Engineer: The target is the DUF393 domain-containing protein from Actinomycetota bacterium.
Target sequence: MTPSLQPLVVIYDGDCRFCRAFAQIARRVARPPGIRLLPFDDPRAARILEVVPEEVRHMSVHAADSRGLASATEAFRLILTRLRGGRLLLATGVHRVYPVVARNRSLIGRFVPDLPRPPVA
Starting binder sequence: DKEDLKFILSLFEIALDILEKFVKKREKKLDEDKEDAKEEFELYYYIFRYLEYFLKKMGKFVKYDKDLKEEYDEISKRFYKIRFSFLKLIKKYN

Computed backbone of the complex, before any changes:
């Protein structure tokens, strides 16, 4: 059996308009082998997040691969490395604004298109 | 709320700084890695589209406050200037 790279599993807030818009962009521009997008309420997300304390489990985005689970700013960095053009965007330091954006995502979402959740694959 | 709108405008300015850096960096490297540039333009194309929606939505909320409207108008002019430069880059790669 030849080992192959697995998709990055991204766990996000499916009730947040900003978060859904980000997820839609990420799905469309992900490099192979791609990104699997799971909203917080998906049973597969619950299993992956068991290692995260319950009280902070849904306060940030998470990203999982064969090396483990990343959260918040570190997850955002990892996600960007998997997007076409994401490394150049990351080089601007954009990931440093993640905590401010995440803390205010409901307010920001009022100015973002109301897009559907990406398909769960 | 006026403070929320000020905050939103400041976030938009940070986004503009990021996009301007991208456009200027790519303008200096016009002939390098044309296939990679096409992929990069795809991500930024979506970002510009969503930021334009964001800008138009902000316009509806700031029109009732003279100071916010002035700040918004400056940011709007800057956005479309950067967007124009981006579209020129796309044309040169097509």
């Amino acid at each position: 059996m030849t080992p192959s790279l697995q998709p990055l599993v991204v766990i996000y807030d499916g009730d947040c308009r900003f978060c859904r818009a980000f997820a839609q962009i990420a799905r469309r521009v992900a490099r192979p082998p791609g990104i699997r997008l799971l909203p917080f309420d998906d049973p597969r997300a619950a299993r992956i997040l068991e290692v995260v304390p319950e009280e902070v489990r849904h306060m940030s985005v998470h990203a999982a691969d064969s090396r483990g689970l990343a959260s918040a700013t570190e997850a955002f960095r990892l996600i960007l490395t998997r997007l076409r053009g994401g490394r150049l965007l990351l080089a601007t330091g954009v990931h440093r604004v993640y905590p401010v954006v995440a803390r205010n995502r409901s307010l920001i979402g009022r100015f973002v298109p109301d897009l559907p959740r990406p398909p769960v694959a | 709320d006026k403070e929320d709108l000020k905050f939103i405008l400041s976030l938009f300015e940070i986004a503009l700084d990021i996009l301007e850096k991208f456009v200027k960096k790519r303008e200096k490297k016009l002939d390098e890695d044309k296939e990679d540039a096409k992929e990069e333009f795809e991500l930024y194309y979506y970002i510009f589209r969503y930021l334009e929606y964001f800008l138009k939505k902000m316009g509806k909320f700031v029109k009732y406050d003279k100071d916010l409207k002035e700040e918004y108008d400056e940011i709007s002019k800057r956005f479309y200037k950067i967007r124009f430069s981006f579209l020129k880059l796309i044309k040169k790669y097509n």

Analyst: Everything said here about structure or binding comes from computed predictions, not from measurements.

Engineer: The first variant makes two substitutions in helix 1 of the binder, Leu5Lys and Ile18Lys. Leu5 packs against the target's Phe111, and Ile18 sits further along the helix against the target's Thr92 and Val94. What happens when both become lysine?

Analyst: The pair is strongly disfavored by the calculation, so the starting design stays the best design so far. The model no longer gives a trustworthy placement of the binder, so there are no new contacts to read. A likely reason is that two charged side chains replace nonpolar ones beside largely nonpolar target residues. Since they change together, the loss can't be divided between them.

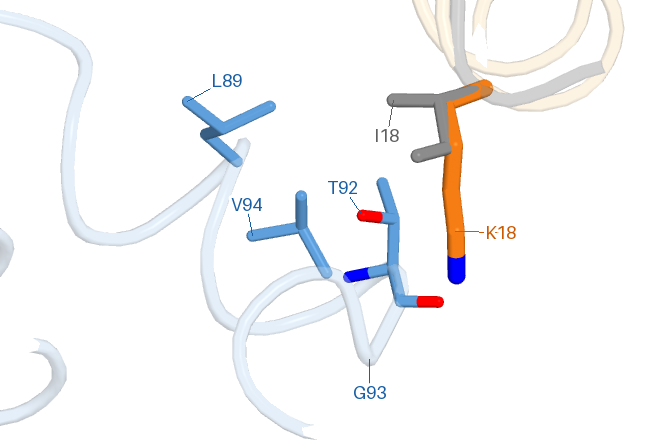
Close-up of Ile18Lys laid onto the earlier design's pose, with the old side chain in gray, the new one in orange and the target's Leu89, Thr92, Gly93 and Val94 in blue. Here and below, any dashes link polar atoms that lie close in one sampled model; the description keeps to bonds found in a majority of the models.

Engineer: Next is Ile8Leu, also in helix 1. Ile8 packs against three target residues: Leu107, Ile108 and Phe111. Leucine is the same size and just as nonpolar, only branched differently. Does that matter?

Analyst: It does: this variant is predicted to bind more tightly, and Leu8 is carried forward. The new side chain touches the same three target residues. Elsewhere, the binder's Leu43 gains contact with the target's Val29, while Leu5 loses most of its hold on Phe111. Leucine's different shape may suit this nonpolar patch better, but the contact list at position 8 is unchanged and doesn't prove it.

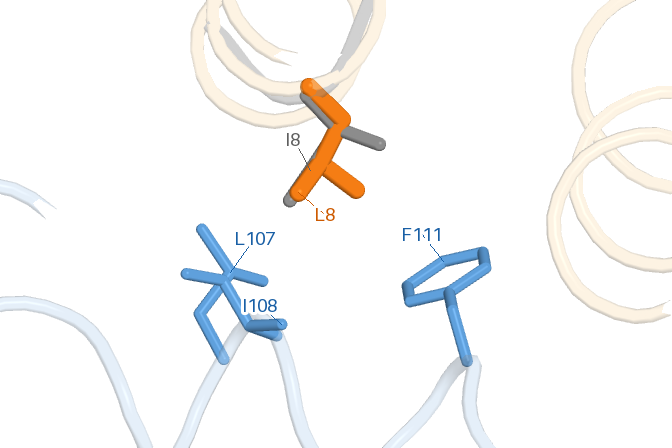
Close-up of Ile8Leu beside the target's Leu107, Ile108 and Phe111.

Engineer: With Leu8 in place, Leu5 only grazes the target's Phe111. The next substitution is Leu5Trp, which puts a large aromatic side chain near that phenylalanine. How does it fare?

Analyst: It comes out far behind in the prediction, and Leu5 stays. The model finds no pose it can stand behind, so whatever tryptophan might touch is unknown. One plausible reading is that the side chain is too bulky for this spot, since it is much larger than leucine and is the only change made.

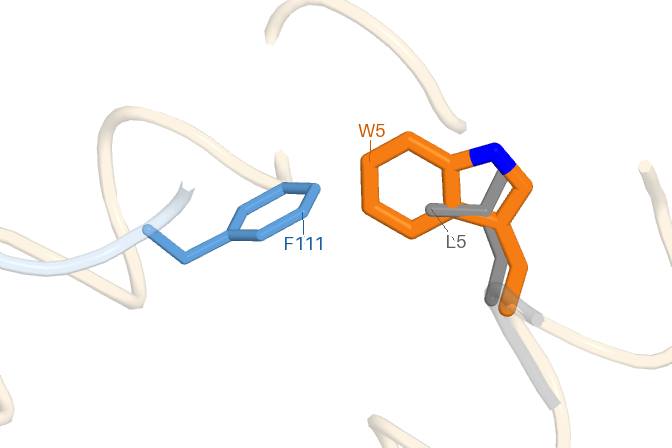
Close-up of Leu5Trp laid onto the earlier design's pose, with the target's Phe111.

Engineer: Now a pair, Leu5Phe with Lys57Tyr. Leu5 still makes only a faint contact with the target's Phe111. Lys57, in helix 2, packs on that same Phe111, and its side chain hydrogen-bonds to the backbone of the target's Arg110. It also lies close to the target's Arg17, which carries the same charge. What do two aromatic residues do here?

Analyst: Predicted binding is sharply reduced, and neither substitution is kept. Again the complex can't be placed with any certainty. The like charges near Arg17 might have made Lys57 look expendable, but tyrosine also removes a side chain that both packs and hydrogen-bonds. That may contribute, as may the larger residue at position 5; this variant can't separate the two.

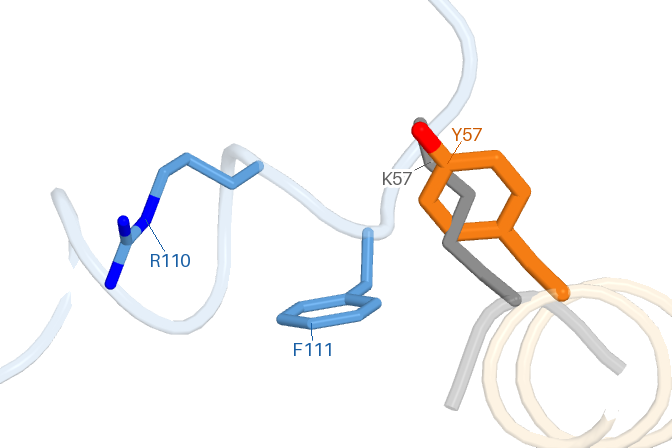
Close-up of Lys57Tyr beside the target's Arg110 and Phe111.

Engineer: Phe54Tyr is next, in helix 2. In the best design so far, Phe54 packs against the target's Phe111. Tyrosine keeps the ring and adds a hydroxyl. Is there a cost?

Analyst: None that shows: predicted binding is unchanged, and Phe54 is retained. Tyr54 still packs on Phe111. Small shifts appear elsewhere, with the binder's Phe7 reaching the target's Ile108 and its Glu42 reaching Val29. The simplest inference is that the aromatic ring does the work here, and the added hydroxyl neither helps nor hurts noticeably.

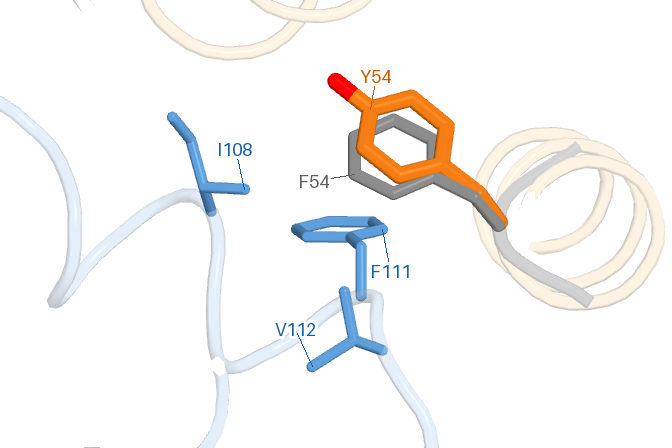
Close-up of Phe54Tyr with the target's Ile108, Phe111 and Val112.

Engineer: One position earlier, Tyr53 packs on three target residues: Phe111, Val112 and Pro113. The substitution is Tyr53Val, which gives up the ring for a much smaller nonpolar side chain. What does the model say?

Analyst: It sees no real difference, so Tyr53 remains. Val53 keeps only the contact with Pro113. Meanwhile, the side chain of the binder's Lys57 forms a hydrogen bond to the backbone of the target's Val112, and Glu42 touches Val29. Those gains may offset the lost ring contacts, though that is only an inference.

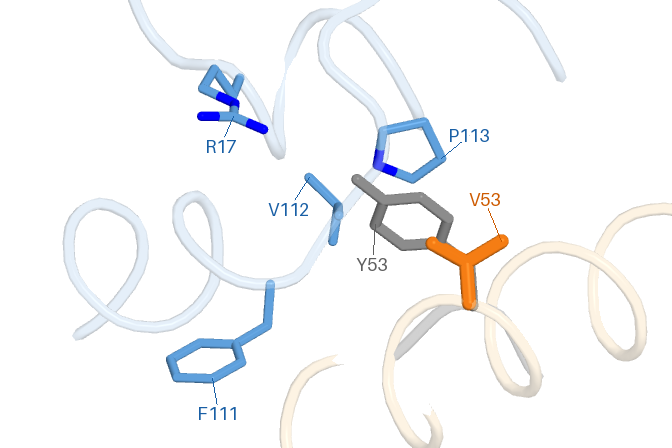
Close-up of Tyr53Val with the target's Arg17, Phe111, Val112 and Pro113.

Engineer: Tyr50Thr also trims an aromatic residue in helix 2. Tyr50 packs against the target's Ala21, Ile25, Pro113 and Leu115. Threonine is far smaller and more polar. Does the interface tolerate it?

Analyst: In the prediction, yes: binding comes out level with the best design so far, and Tyr50 is kept. Thr50 makes only light contact with Ile25, Val112 and Pro113. Away from the substitution, the binder's Glu39 forms a salt bridge with the target's Arg31, and Glu42 packs on Val29. These may compensate for the smaller side chain, but the contacts don't settle the matter.

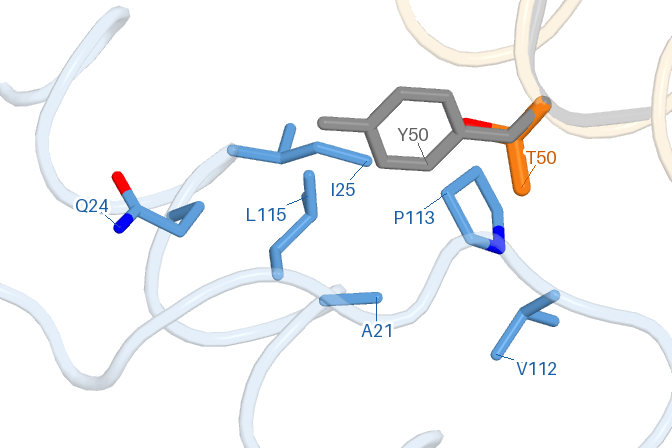
Close-up of Tyr50Thr with the target's Ala21, Gln24, Ile25, Val112, Pro113 and Leu115.

Engineer: Glu39Asp shortens an acidic side chain in helix 2. Glu39 packs on the target's Arg84. The charge stays the same, but the reach is less. Which way does it go?

Analyst: This one is favored by the calculation, and Asp39 joins Leu8 in the best design so far. Asp39 still packs on Arg84, and its own backbone now hydrogen-bonds to that arginine. Elsewhere, the binder's Lys21 packs on the target's Thr92, and Glu42 on Val29. The negative charge remains next to a positive residue, and the extra hydrogen bond may explain part of the gain.

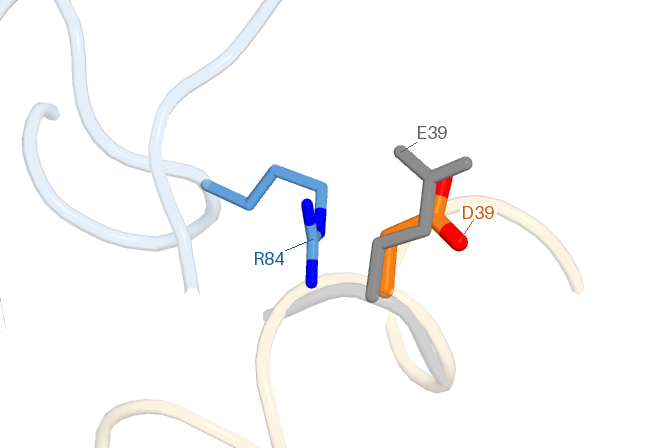
Close-up of Glu39Asp beside the target's Arg84.

Engineer: Another pair: Ile18Tyr in helix 1 and Asp36Leu in helix 2. Ile18 packs on the target's Thr92 and Val94. Asp36 has no steady contact with the target. How does the combination do?

Analyst: It is predicted to weaken binding, so both original residues stay. Yet Tyr18 makes more contacts than isoleucine did: it packs on Thr92, Gly93, Val94 and Val97, and its side chain hydrogen-bonds to the backbone of Gly93. Leu36, like the aspartate before it, has no steady target contact. The contacts therefore don't explain the loss, and the pair leaves open which substitution is responsible.

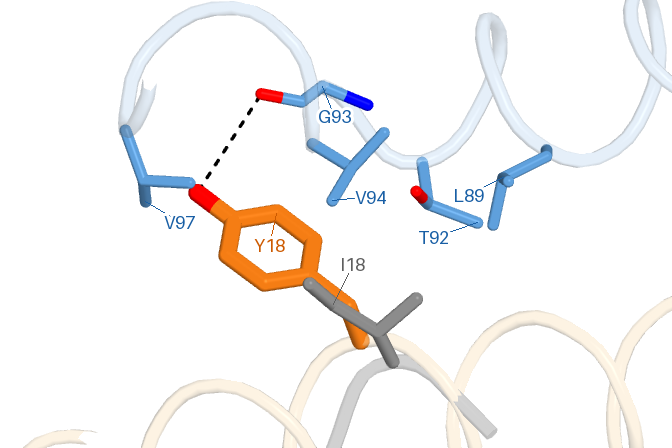
Close-up of Ile18Tyr with the target's Leu89, Thr92, Gly93, Val94 and Val97.

Engineer: Back to position 57, this time with a single substitution, Lys57Pro. The lysine still packs on the target's Phe111 and hydrogen-bonds to the backbone of Arg110, with the like-charged Arg17 nearby. What does proline do?

Analyst: It is predicted to bind much more weakly, and Lys57 stays. The model gives no reliable arrangement of the complex. Proline generally disrupts a helix when placed within one, and it can't replace the lysine side chain's hydrogen bond. Either effect could matter, and helix disruption is a reasonable first suspect.

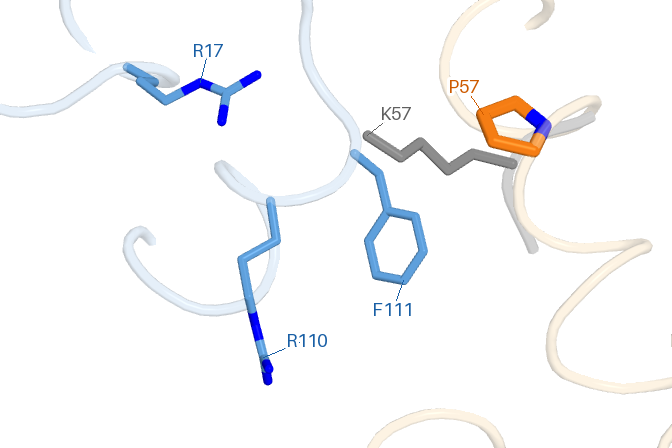
Close-up of Lys57Pro with the target's Arg17, Arg110 and Phe111.

Engineer: Leu43Lys places a charge in helix 2, where Leu43 packs on the target's Val29 and Gly85. Can that spot accept a lysine?

Analyst: Not according to the prediction: the variant falls far behind, and Leu43 is retained. No dependable pose emerges, so lysine's contacts can't be described. The probable reason is the swap of a nonpolar side chain for a charged one against Val29. Here a single substitution is enough to cause the loss.

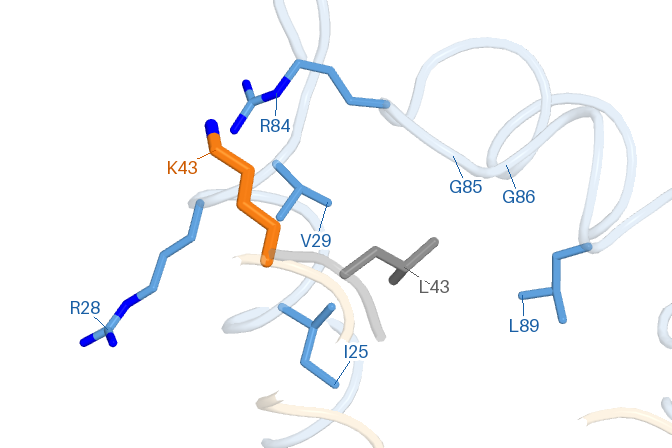
Close-up of Leu43Lys laid onto the earlier design's pose, with the target's Ile25, Arg28, Val29, Arg84, Gly85, Gly86 and Leu89.

Engineer: Position 53 returns with Tyr53Leu. The tyrosine still packs on the target's Phe111, Val112 and Pro113. Valine made no difference here earlier, so what about leucine?

Analyst: Leucine comes out behind in the prediction, and Tyr53 stays. Leu53 has only a slight touch on Pro113, although the binder's Phe54 picks up contacts with Ile108 and Val112. Losing most of tyrosine's contacts is a likely factor. Still, valine also lost contacts without a penalty, in a design that had Glu39 rather than Asp39, so contact loss alone is not a full explanation.

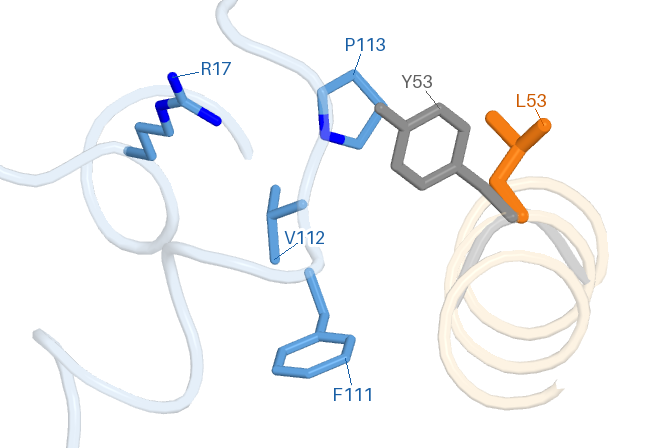
Close-up of Tyr53Leu with the target's Arg17, Phe111, Val112 and Pro113.

Engineer: Ile18Tyr appears again, now paired with Lys25Leu, and Asp36 is left alone. Both substitutions are in helix 1. Ile18 packs on the target's Thr92 and Val94, and Lys25 on its Leu88. Does the new partner change the picture?

Analyst: It does: the pair is predicted to strengthen binding, and Tyr18 and Leu25 are both carried forward with Leu8 and Asp39. Tyr18 packs on Thr92, Gly93, Val94 and Val97, while Leu25 packs on Leu88, Ala91 and Thr92. The side chain of the binder's Lys21 gains a hydrogen bond to the backbone of Thr92, though Tyr44 loses the one it made to the backbone of Leu89. Broader nonpolar contact is a plausible reason, but neither substitution is tested alone.

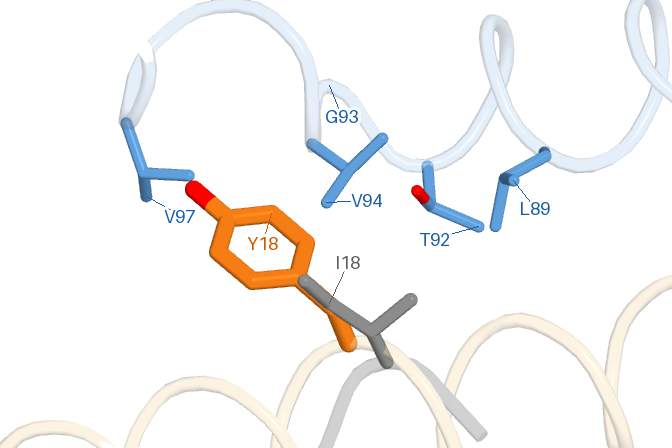
Close-up of Ile18Tyr with the target's Leu89, Thr92, Gly93, Val94 and Val97.

Engineer: Helix 2 takes the next pair, Glu42Ile and Met58Leu. Glu42 packs on the target's Val29 and forms a salt bridge with Arg84. Met58 packs on Phe111. What follows from losing the charge at 42?

Analyst: Surprisingly little: predicted binding is unchanged, and neither substitution is adopted. Ile42 keeps Val29 but gives up the salt bridge, and Leu58 still packs on Phe111. The binder's Tyr44 regains its side-chain hydrogen bond to the backbone of Leu89, while Tyr46 loses contact with Val29. Perhaps isoleucine's nonpolar fit beside Val29 makes up for the missing charge pair.

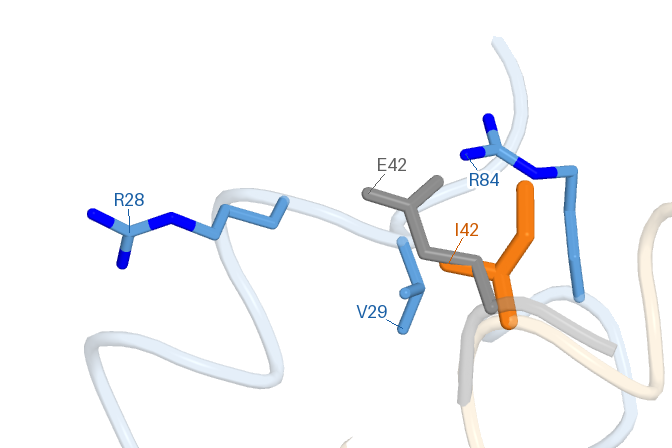
Close-up of Glu42Ile with the target's Arg28, Val29 and Arg84.

Engineer: Glu42Ile comes back with a different partner, Ile14Glu in helix 1. Ile14 only brushes the target's Val97, and Glu42 has the same contacts as before. Does an acid at position 14 do harm?

Analyst: The calculation shows no meaningful change, and the best design so far stands. Glu14 packs on Val97, and Ile42 again holds Val29 without the salt bridge. Tyr44 recovers its hydrogen bond to the backbone of Leu89, but Lys21 loses its own to the backbone of Thr92, and Tyr46 lets go of Val29. Ile14 had little contact to lose, which may be why the charge is tolerated.

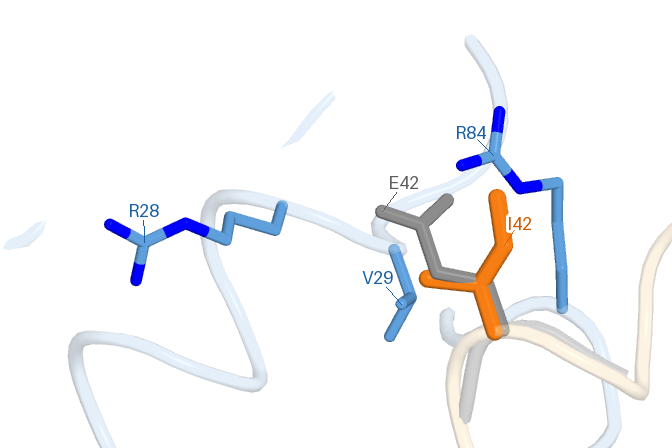
Close-up of Glu42Ile with the target's Arg28, Val29 and Arg84.

Engineer: Then Glu42Ile on its own should be informative. The glutamate packs on the target's Val29 and pairs with Arg84. What does the single substitution show?

Analyst: It is neutral by itself, with binding predicted to be the same, and Glu42 is kept. Ile42 packs on Val29, the salt bridge is gone, and Tyr44 again hydrogen-bonds to the backbone of Leu89. The likely reading is that nonpolar contact and a charge pair are worth about the same here. It also suggests that Met58Leu and Ile14Glu added little in the two pairs.

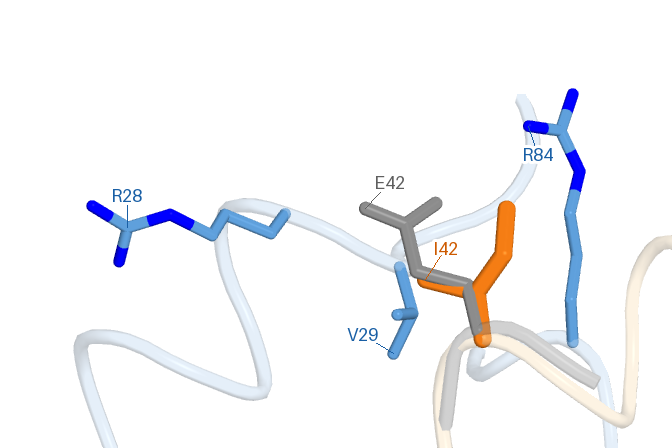
Close-up of Glu42Ile with the target's Arg28, Val29 and Arg84.

Engineer: Tyr50Phe revisits a position where threonine was tolerated. Tyr50 packs on the target's Ala21, Ile25, Pro113 and Leu115, and phenylalanine removes only the hydroxyl. Any effect?

Analyst: Nothing notable; the two designs are predicted to bind equally well, and Tyr50 stays. Phe50 packs on the same four target residues. The binder's Leu5 regains contact with Phe111, while Lys21 loses its hydrogen bond to the backbone of Thr92. The hydroxyl seems dispensable, which fits a mostly nonpolar setting.

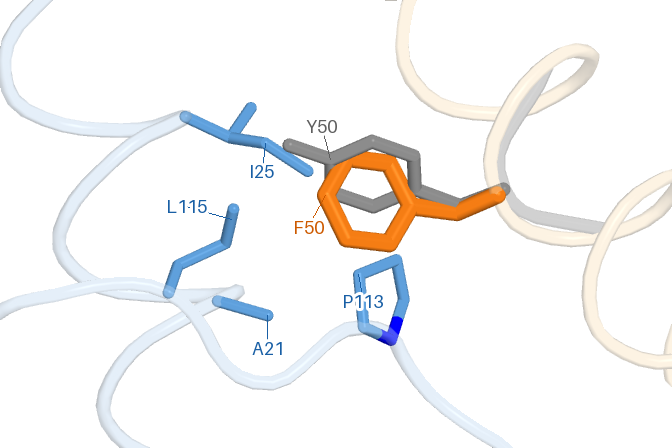
Close-up of Tyr50Phe with the target's Ala21, Ile25, Pro113 and Leu115.

Engineer: Lys21 itself changes next, with Lys21His in helix 1. The lysine packs on the target's Thr92, and its side chain hydrogen-bonds to that residue's backbone. Can histidine fill in?

Analyst: Predicted binding is greatly reduced, so Lys21 remains. His21 still packs on Thr92 but lacks the hydrogen bond. That loss may contribute, yet it can't be the whole story: the same bond disappeared in the Tyr50Phe variant with no penalty. The contacts leave the size of this drop unexplained.

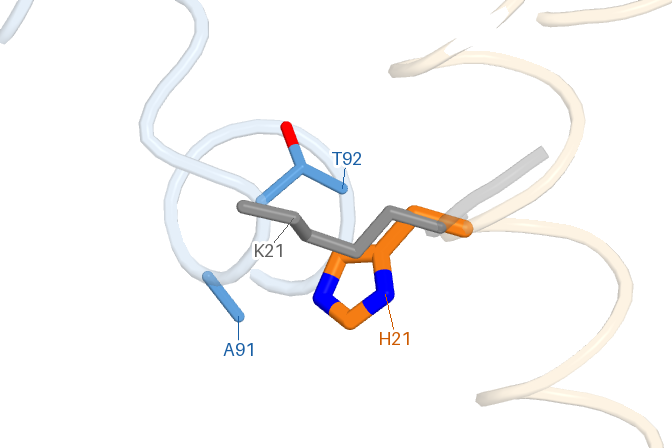
Close-up of Lys21His with the target's Ala91 and Thr92.

Engineer: Position 57 comes up once more, with Lys57Arg. The lysine packs on the target's Phe111, hydrogen-bonds to the backbone of Arg110 and sits near the like-charged Arg17. Is arginine any different?

Analyst: Hardly: predicted binding is unchanged, and Lys57 is kept. Arg57 packs on Phe111 and preserves the side-chain hydrogen bond to the backbone of Arg110. Both residues are long and positively charged, which probably explains why they are interchangeable here.

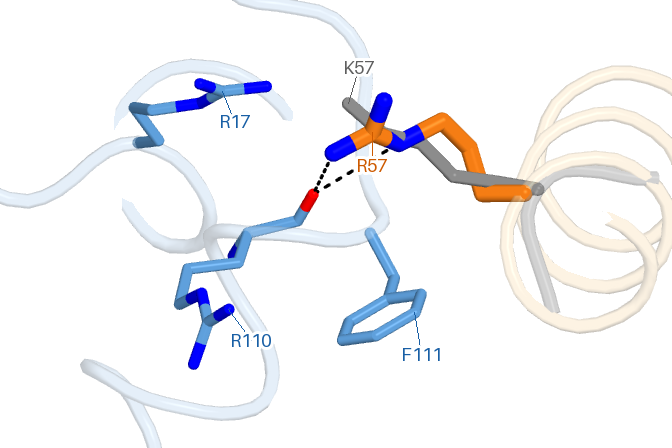
Close-up of Lys57Arg with the target's Arg17, Arg110 and Phe111.

Engineer: That was the last variant. Which design finishes as the overall best?

Analyst: The one carrying Ile8Leu, Glu39Asp, Ile18Tyr and Lys25Leu. It is predicted to bind far more tightly than the starting design, and the model is confident of its interface. Whether it binds in reality is unknown.
Final binder sequence: DKEDLKFLLSLFEIALDYLEKFVKLREKKLDEDKEDAKDEFELYYYIFRYLEYFLKKMGKFVKYDKDLKEEYDEISKRFYKIRFSFLKLIKKYN

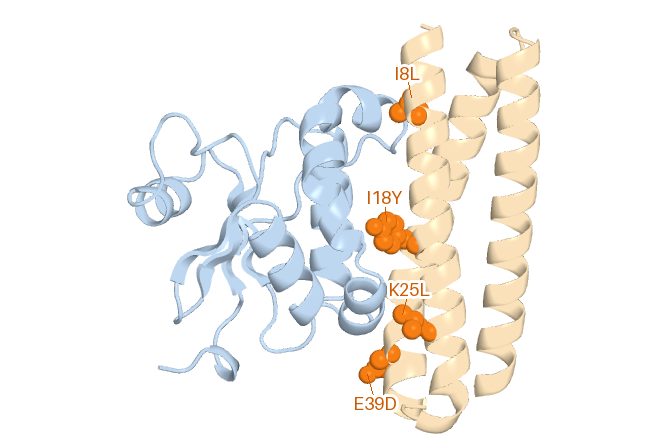
The whole final complex, with the target in pale blue, the binder in pale orange and the side chains that differ from the start as orange spheres.

Engineer: So what does this target want from a binder?

Analyst: The predictions favor two helices that present mostly nonpolar side chains, with a few polar ones in specific places. In helix 1, leucine at position 8 is preferred over isoleucine against the target's Leu107, Ile108 and Phe111. Tyrosine at 18 and leucine at 25 are favored as a pair, covering the stretch from Leu88 to Val97, though their separate shares are unknown. Lys21 should stay, since histidine is strongly disfavored for reasons the contacts don't fully show.

In helix 2, position 43 needs a nonpolar residue such as leucine, not lysine. Position 54 accepts phenylalanine or tyrosine against Phe111. Position 57 suits a long, positively charged side chain, either lysine or arginine, that can pack on Phe111 and reach the backbone of Arg110. Next to Arg84, an acid belongs at 39, with aspartate ahead of glutamate.

Other positions are more forgiving. Position 42 takes glutamate or isoleucine, and position 50 takes tyrosine, phenylalanine or even threonine. At 53, tyrosine and valine come out level, but leucine is worse, so smaller nonpolar residues there need testing one by one.

As for what to avoid, the clearest warnings are lysine at 43, proline at 57 and tryptophan at 5. Lysine at both 5 and 18 is also strongly disfavored, as is phenylalanine at 5 together with tyrosine at 57, but those pairs don't show which member does the damage. The same doubt hangs over leucine at 36, tested only alongside Tyr18. A substitution that adds contacts can still lose, and one that sheds them can break even, so a contact list is a guide to this interface rather than a verdict.